Design review of a minibinder against a Clostridium DNA polymerase beta domain protein

A tyrosine on one of the target's helices is the landmark of this site, offering both a ring to pack against and a hydroxyl to hydrogen bond with. The site also takes in a beta strand and a nonpolar patch of methionine and phenylalanine. The target is a region of a DNA polymerase beta domain protein from Clostridium, and the binder is a 73-residue minibinder. All structures and binding effects here are computed, not measured.

Target sequence: MKETIKKILSEVPSSTEIYVFGSVLRSLQPNDLDILVIYDSKVYPKANIYDACKRISEVLYEAFNLPIDLTVLSYSENDAMNFIKEVKARELKFFLQGKFFKDGLSEK

Starting binder: MSFEELFEELERKLKEAEEKKNYTFEAYEEALDVQRKLIKKLEEDPNPENKARILEKMEKISRMFTFRVKPEQ

Here is the predicted structure of the unmutated complex.
């Protein structure tokens, strides 16, 4: 469980923030996993961020066995769209903790 | 370019990808390039109607290019 979380988080590209949104936050049996990647456009010229997203998508697919729907925004684009609030996104780290530690392991 | 020209460019790219079943990261990158231009134009010319249209296109793009481990990405 803890190793699974560490493996997923180790694939997070540097200078990015990753969030989860959509039905996975509200349903016991979602059809897909909606992922928001927010990146620093000064670190990632356009093409490089898409290659970086392939790895995290593969690891998330392996962990959850769900199709991965990516939304990719720079910080300025997220601010312009107010996207995190529009979709009530939750940080990936906290989502993983809730998913894998809710069995009462962290409560003990 | 105007909002309408950008929306038309995006729709052309999405229709071409759908017709050819080209759901690669490269096709996704091309759609995201147009999405980036739309958001930049929204920053320059704030408009609630166009913001809503951009949000709809963002959802369409993400669902159309759903990524799996299986072949064809």
């Amino acid at each position: 469980m803890k190793e699974t979380i560490k493996k997923i988080l180790s694939e997070v590209p540097s200078s990015t923030e990753i969030y989860v949104f959509g039905s996975v936050l509200r349903s016991l049996q979602p059809n897909d996993l909606d992922i928001l990647v927010i990146y620093d456009s000064k670190v990632y010229p356009k093409a490089n961020i898409y290659d970086a997203c392939k790895r995290i998508s593969e690891v998330l697919y392996e962990a959850f066995n769900l199709p991965i729907d990516l939304t990719v925004l720079s910080y300025s684009e997220n601010d312009a769209m107010n996207f995190i609030k529009e979709v009530k996104a939750r940080e990936l780290k906290f989502f993983l903790q809730g998913k894998f530690f809710k069995d009462g392991l962290s409560e003990k | 370019m105007s909002f309408e020209e950008l929306f038309e460019e995006l729709e052309r790219k999405l229709k071409e990808a759908e017709e050819k079943k080209n759901y690669t990261f490269e096709a996704y990158e091309e759609a995201l390039d147009v999405q980036r231009k739309l958001i930049k134009k929204l920053e320059e010319d704030p408009n609630p109607e166009n913001k809503a249209r951009i949000l709809e296109k963002m959802e369409k793009i993400s669902r159309m290019f759903t990524f799996r481990v299986k072949p064809e990405q």

That tyrosine is target Y50, which meets E29, L32 and R36 on the binder's second helix. The third helix lays L55 and M58 against target M81 and F83, and the loop after it runs along target P67, I68 and D69. Every mutation is in the binder, and each mutant is made from the best design so far.

1. With L32M/L55N, binding is expected to fall sharply relative to the starting design. Binder L32 rests on target Y50 and V72, and binder L55 on target M81 and F83. The mutant cannot be placed reliably. A polar asparagine plausibly suits the nonpolar patch poorly, but either mutation could be responsible, and neither is kept.

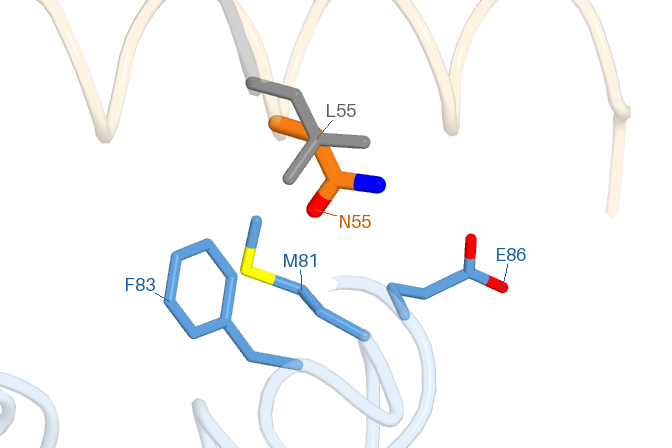
L55N beside target M81, F83 and E86, with the old side chain gray, the new one orange and target residues blue. The close-ups each come from a single predicted structure, whose polar contacts are dashed; the text counts only contacts that most of the models share.

2. The predicted grip of the F25W mutant on the target tightens. The phenylalanine lies against target K54 and L70, and tryptophan keeps both while reaching target C53. Binder L55 also picks up target E86. The broader ring probably covers more nonpolar surface, including the lysine's hydrocarbon stem. F25W is carried forward.

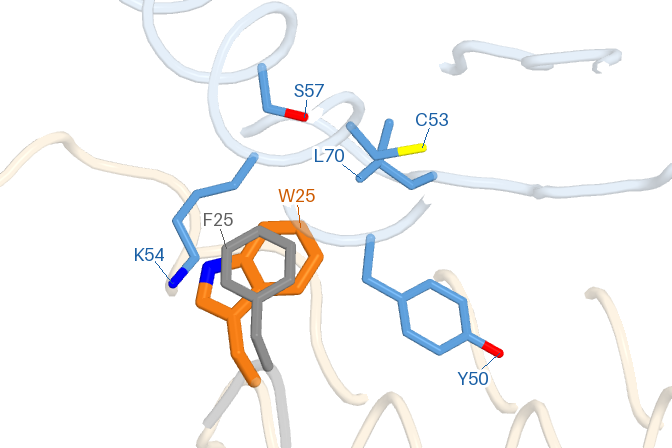
F25W among target Y50, C53, K54, S57 and L70.

3. If L32K/T66I is made, predicted binding is far poorer. Binder K32 gives up target V72, though it hydrogen bonds to the backbone of target L70. Binder I66 lies along target P67, I68 and D69 without threonine's hydrogen bonds to the last two. Burying a charge and removing a hydroxyl could both be costly. The pair is dropped.

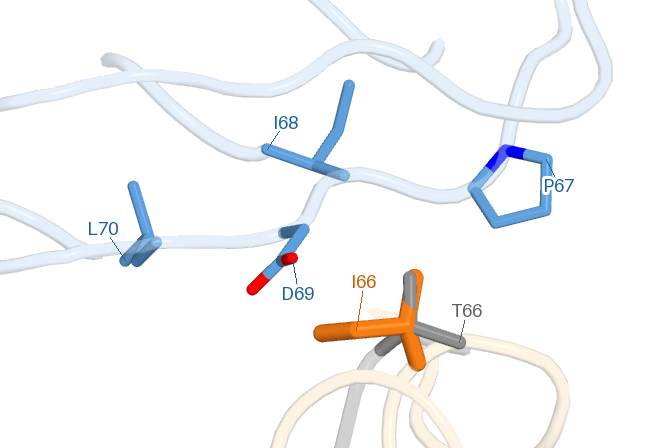
T66I alongside target P67, I68, D69 and L70.

4. One would expect R36W/L55V to bind far more weakly than the best design so far. Binder R36 hydrogen bonds to target Y50, while binder L55 touches target M81, F83 and E86. No dependable complex emerges, so it is only a guess that tryptophan misses the bond or valine falls short of the patch. Neither is retained.

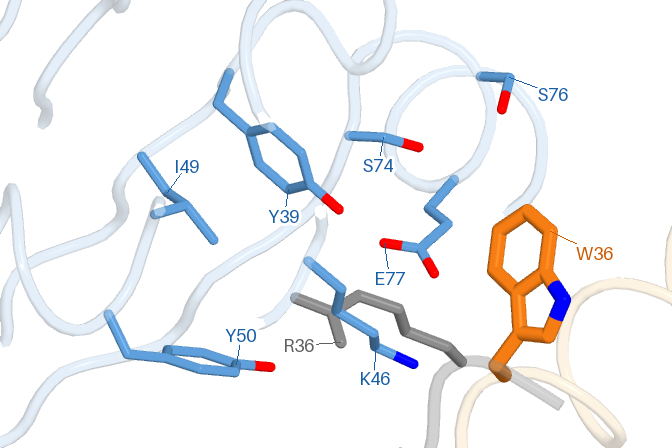
R36W with nearby target residues including K46, Y50 and E77.

5. Against the best design so far, W25E/S62Y is predicted to lose heavily on binding. It removes the ring covering target C53, K54 and L70 and enlarges a small residue beside target D69. The mutant's position is uncertain, but lost nonpolar packing and crowding at the strand are both plausible. Binder W25 and S62 stay.

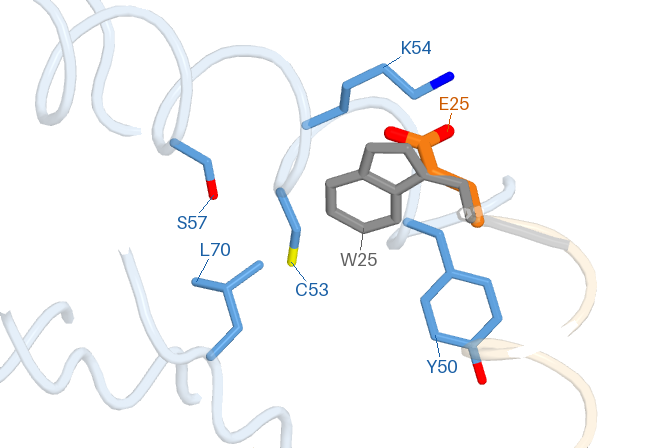
W25E, laid onto the earlier design's pose, near target C53, K54 and L70.

6. For R36L, the computed consequence for complex formation is a large loss. Leucine's side chain cannot make arginine's hydrogen bond to target Y50, and the mutant finds no convincing placement. This single mutation isolates binder position 36 and suggests that it needs reach and a polar tip. The arginine stays.

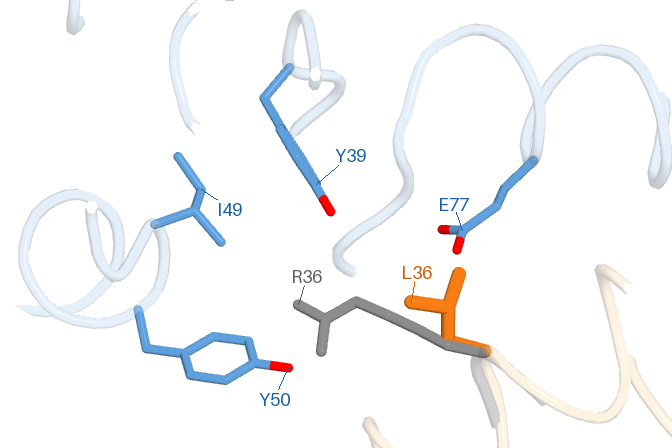
R36L, superimposed on the earlier design's pose, with target Y39, I49, Y50 and E77.

7. With K51E/M58W, binding is expected to decrease steeply. Binder K51 hydrogen bonds to the backbone of target M81 and forms a salt bridge with target E86, while binder M58 nestles among target L73, M81 and F83. The new contacts cannot be established. Charge repulsion or an oversized ring could explain the result, and both mutations are discarded.

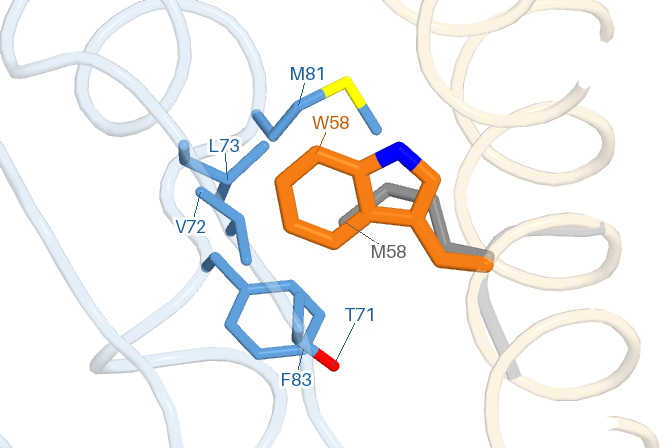
M58W, placed on the earlier design's pose, near target L73, M81 and F83.

8. The modelled grip of D33H/R36V loosens greatly. Binder D33 only grazes target Y50, and the histidine instead leans on target K46. Binder V36 loses the hydrogen bond to target Y50 and hardly reaches target E77. This agrees with R36L, although the histidine's share is unknown. Neither is kept.

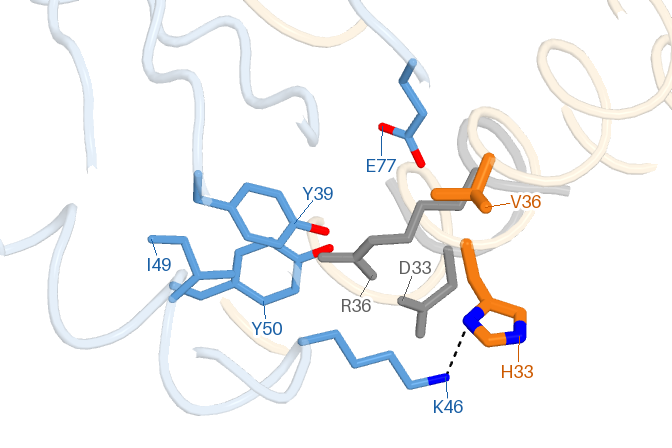
R36V and D33H with target Y39, K46, I49, Y50 and E77.

9. If R36Y is made, binding is predicted to be poorer. The new ring rests on target E77, but the hydrogen bond to target Y50 disappears. New contacts from binder Y28 to target V72 and binder D33 to target K46 apparently do not compensate. The penalty is milder than leucine's, perhaps because tyrosine offers more reach, but arginine remains.

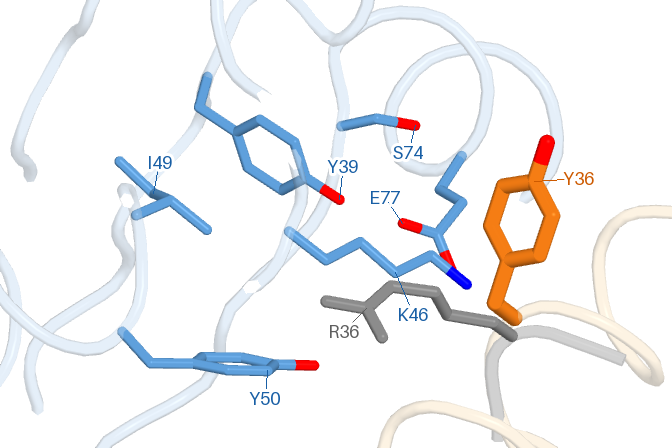
R36Y near target K46, Y50, S74 and E77.

10. One would expect E29G/L55F to bind about as tightly as the best design so far. Glycine all but gives up glutamate's contact with target Y50. Phenylalanine keeps leucine's partners, target M81, F83 and E86, and adds target V87. The mutations may each be neutral or may cancel, and the pair is not adopted.

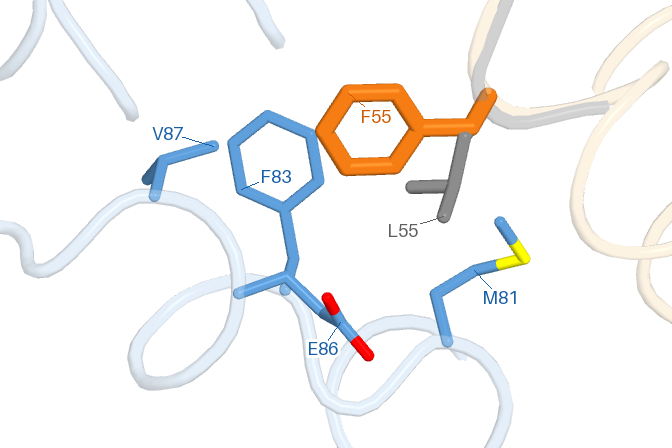
L55F beside target M81, F83, E86 and V87.

11. E29R/L42P loses on predicted binding by a wide margin. Binder E29 sits against target Y50, whereas binder L42 merely brushes target M81 and A80. No trustworthy arrangement is found for the mutant. Proline may disrupt the second helix even from this peripheral position, though arginine could contribute too. Both are dropped.

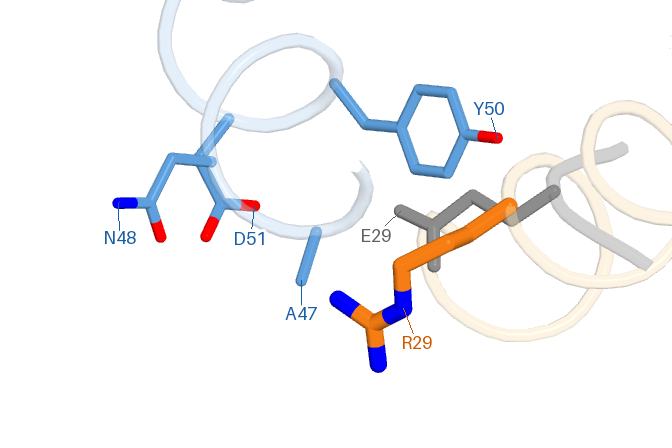
E29R with target A47, N48, Y50 and D51.

12. For L32I/M58F, the predicted effect on complex formation is a large loss. Binder I32 leaves target V72 and scarcely meets target Y50. Binder F58 keeps target L73 and F83 but trades target M81 for T71. Both replacements are nonpolar, so shape seems to matter at one position or both. Neither goes forward.

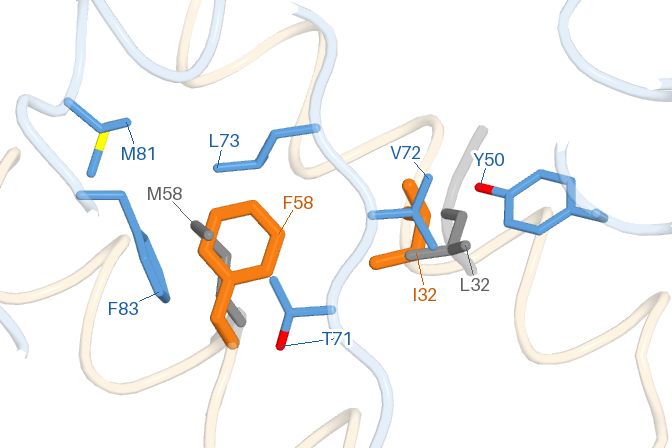
M58F and L32I among target Y50, T71, V72, L73, M81 and F83.

13. With L42I/V69Y, binding is expected to decrease. Binder position 42 skims target A80 and M81 before and after, and binder position 69 exchanges a faint contact with target E58 for one with target Y61. These contacts do not explain the result, although binder M58 also slips off target M81. The pair is set aside.

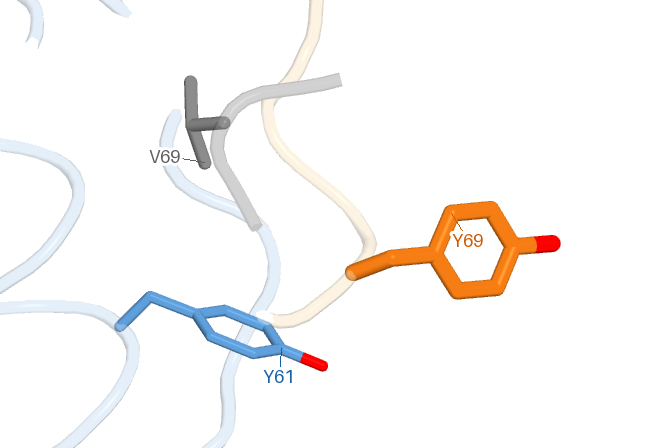
V69Y near target Y61, with the old binder laid onto the new pose.

14. The computed grip of E29F/F67Y tightens. Binder F29 keeps target Y50 and adds target K54. Binder F67 has no stable partner in the preceding design, whereas the tyrosine lies against target S57, E58, Y61 and I68 and pairs backbone to backbone with the last. Added aromatic packing and a better anchored loop may both help. The two mutations are carried forward together.

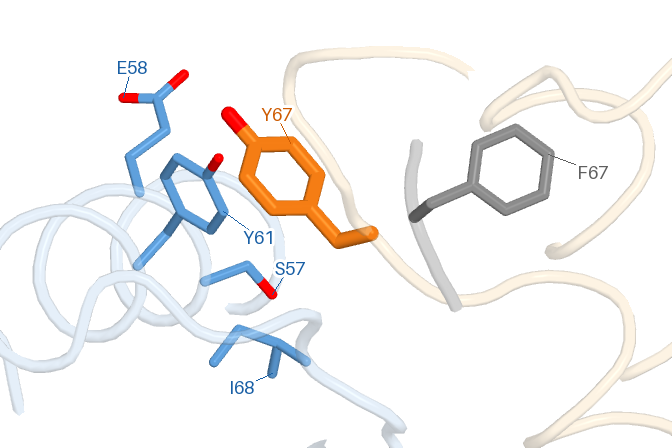
F67Y with target S57, E58, Y61 and I68.

15. If L55M/T66F is made, modelled binding is far poorer. Methionine keeps target M81 and F83 and adds target E86. Phenylalanine touches target I68 and D69 but loses threonine's hydrogen bond to the latter, and binder M58 parts from target M81. The parallel with T66I points to the missing hydroxyl, though neither mutant isolates it. The pair is rejected.

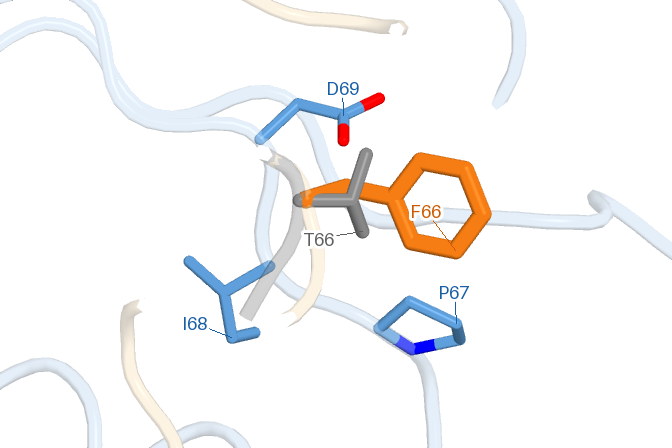
T66F beside target P67, I68 and D69.

16. One would expect T66S/V69G to bind more tightly than the best design so far. Serine sheds threonine's packing but preserves the hydrogen bond to target D69, and glycine largely releases target Y61. Binder R68 now hydrogen bonds to that tyrosine through its own backbone and rests on target P67. Some contacts go, including binder R63's salt bridge to target D32. The smaller residues may let the loop settle more favorably, and both are kept.

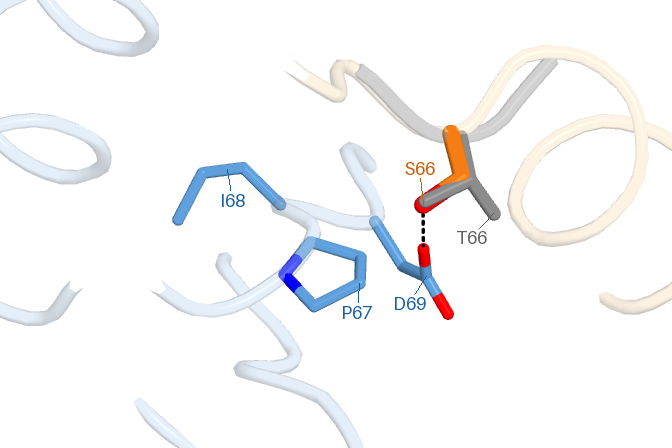
T66S alongside target P67, I68 and D69.

The best design overall is F25W/E29F/T66S/F67Y/V69G. It is predicted to bind far better than the start, with a confidently modelled interface.

Final binder: MSFEELFEELERKLKEAEEKKNYTWEAYFEALDVQRKLIKKLEEDPNPENKARILEKMEKISRMFSYRGKPEQ

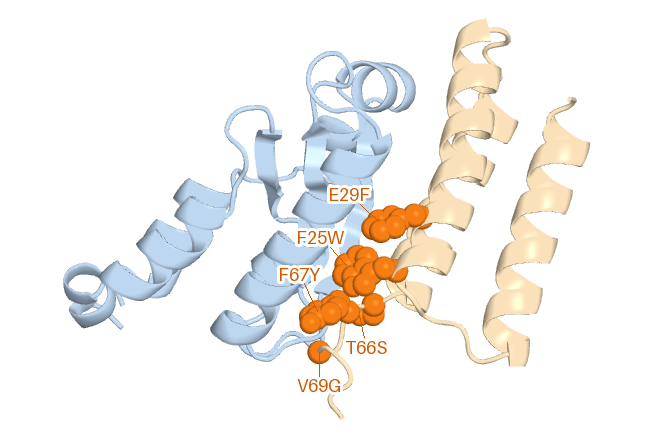
The whole final complex, with the target pale blue, the binder pale orange and side chains that differ from the start as orange spheres.

On the binder's second helix, the predictions favor a large aromatic at position 25, against target K54, S57 and L70, and arginine at 36, which in the final model bonds to target Y50 and E77. These two preferences rest on single mutations and are the best supported. Nearby, the favored design has binder F29 on target Y50, binder L32 on target V72 and binder Y28 bonded to the backbone of target L70.

On the third helix, the predictions favor keeping nonpolar L55 and M58 over target M81 and F83, with binder K51 opposite target E86. Phenylalanine may be tolerated at binder position 55. In the binder's loop, they favor a small hydroxyl side chain at 66 for target D69, tyrosine at 67 by target Y61 and I68, and glycine at 69, though all of this comes from paired mutations.

The predictions argue most directly against replacing binder R36. With less certainty, they also disfavor a charge at binder position 25 or 32, an acid at 51, an aromatic ring at 58, a bulky nonpolar residue at 66 and proline within the second helix.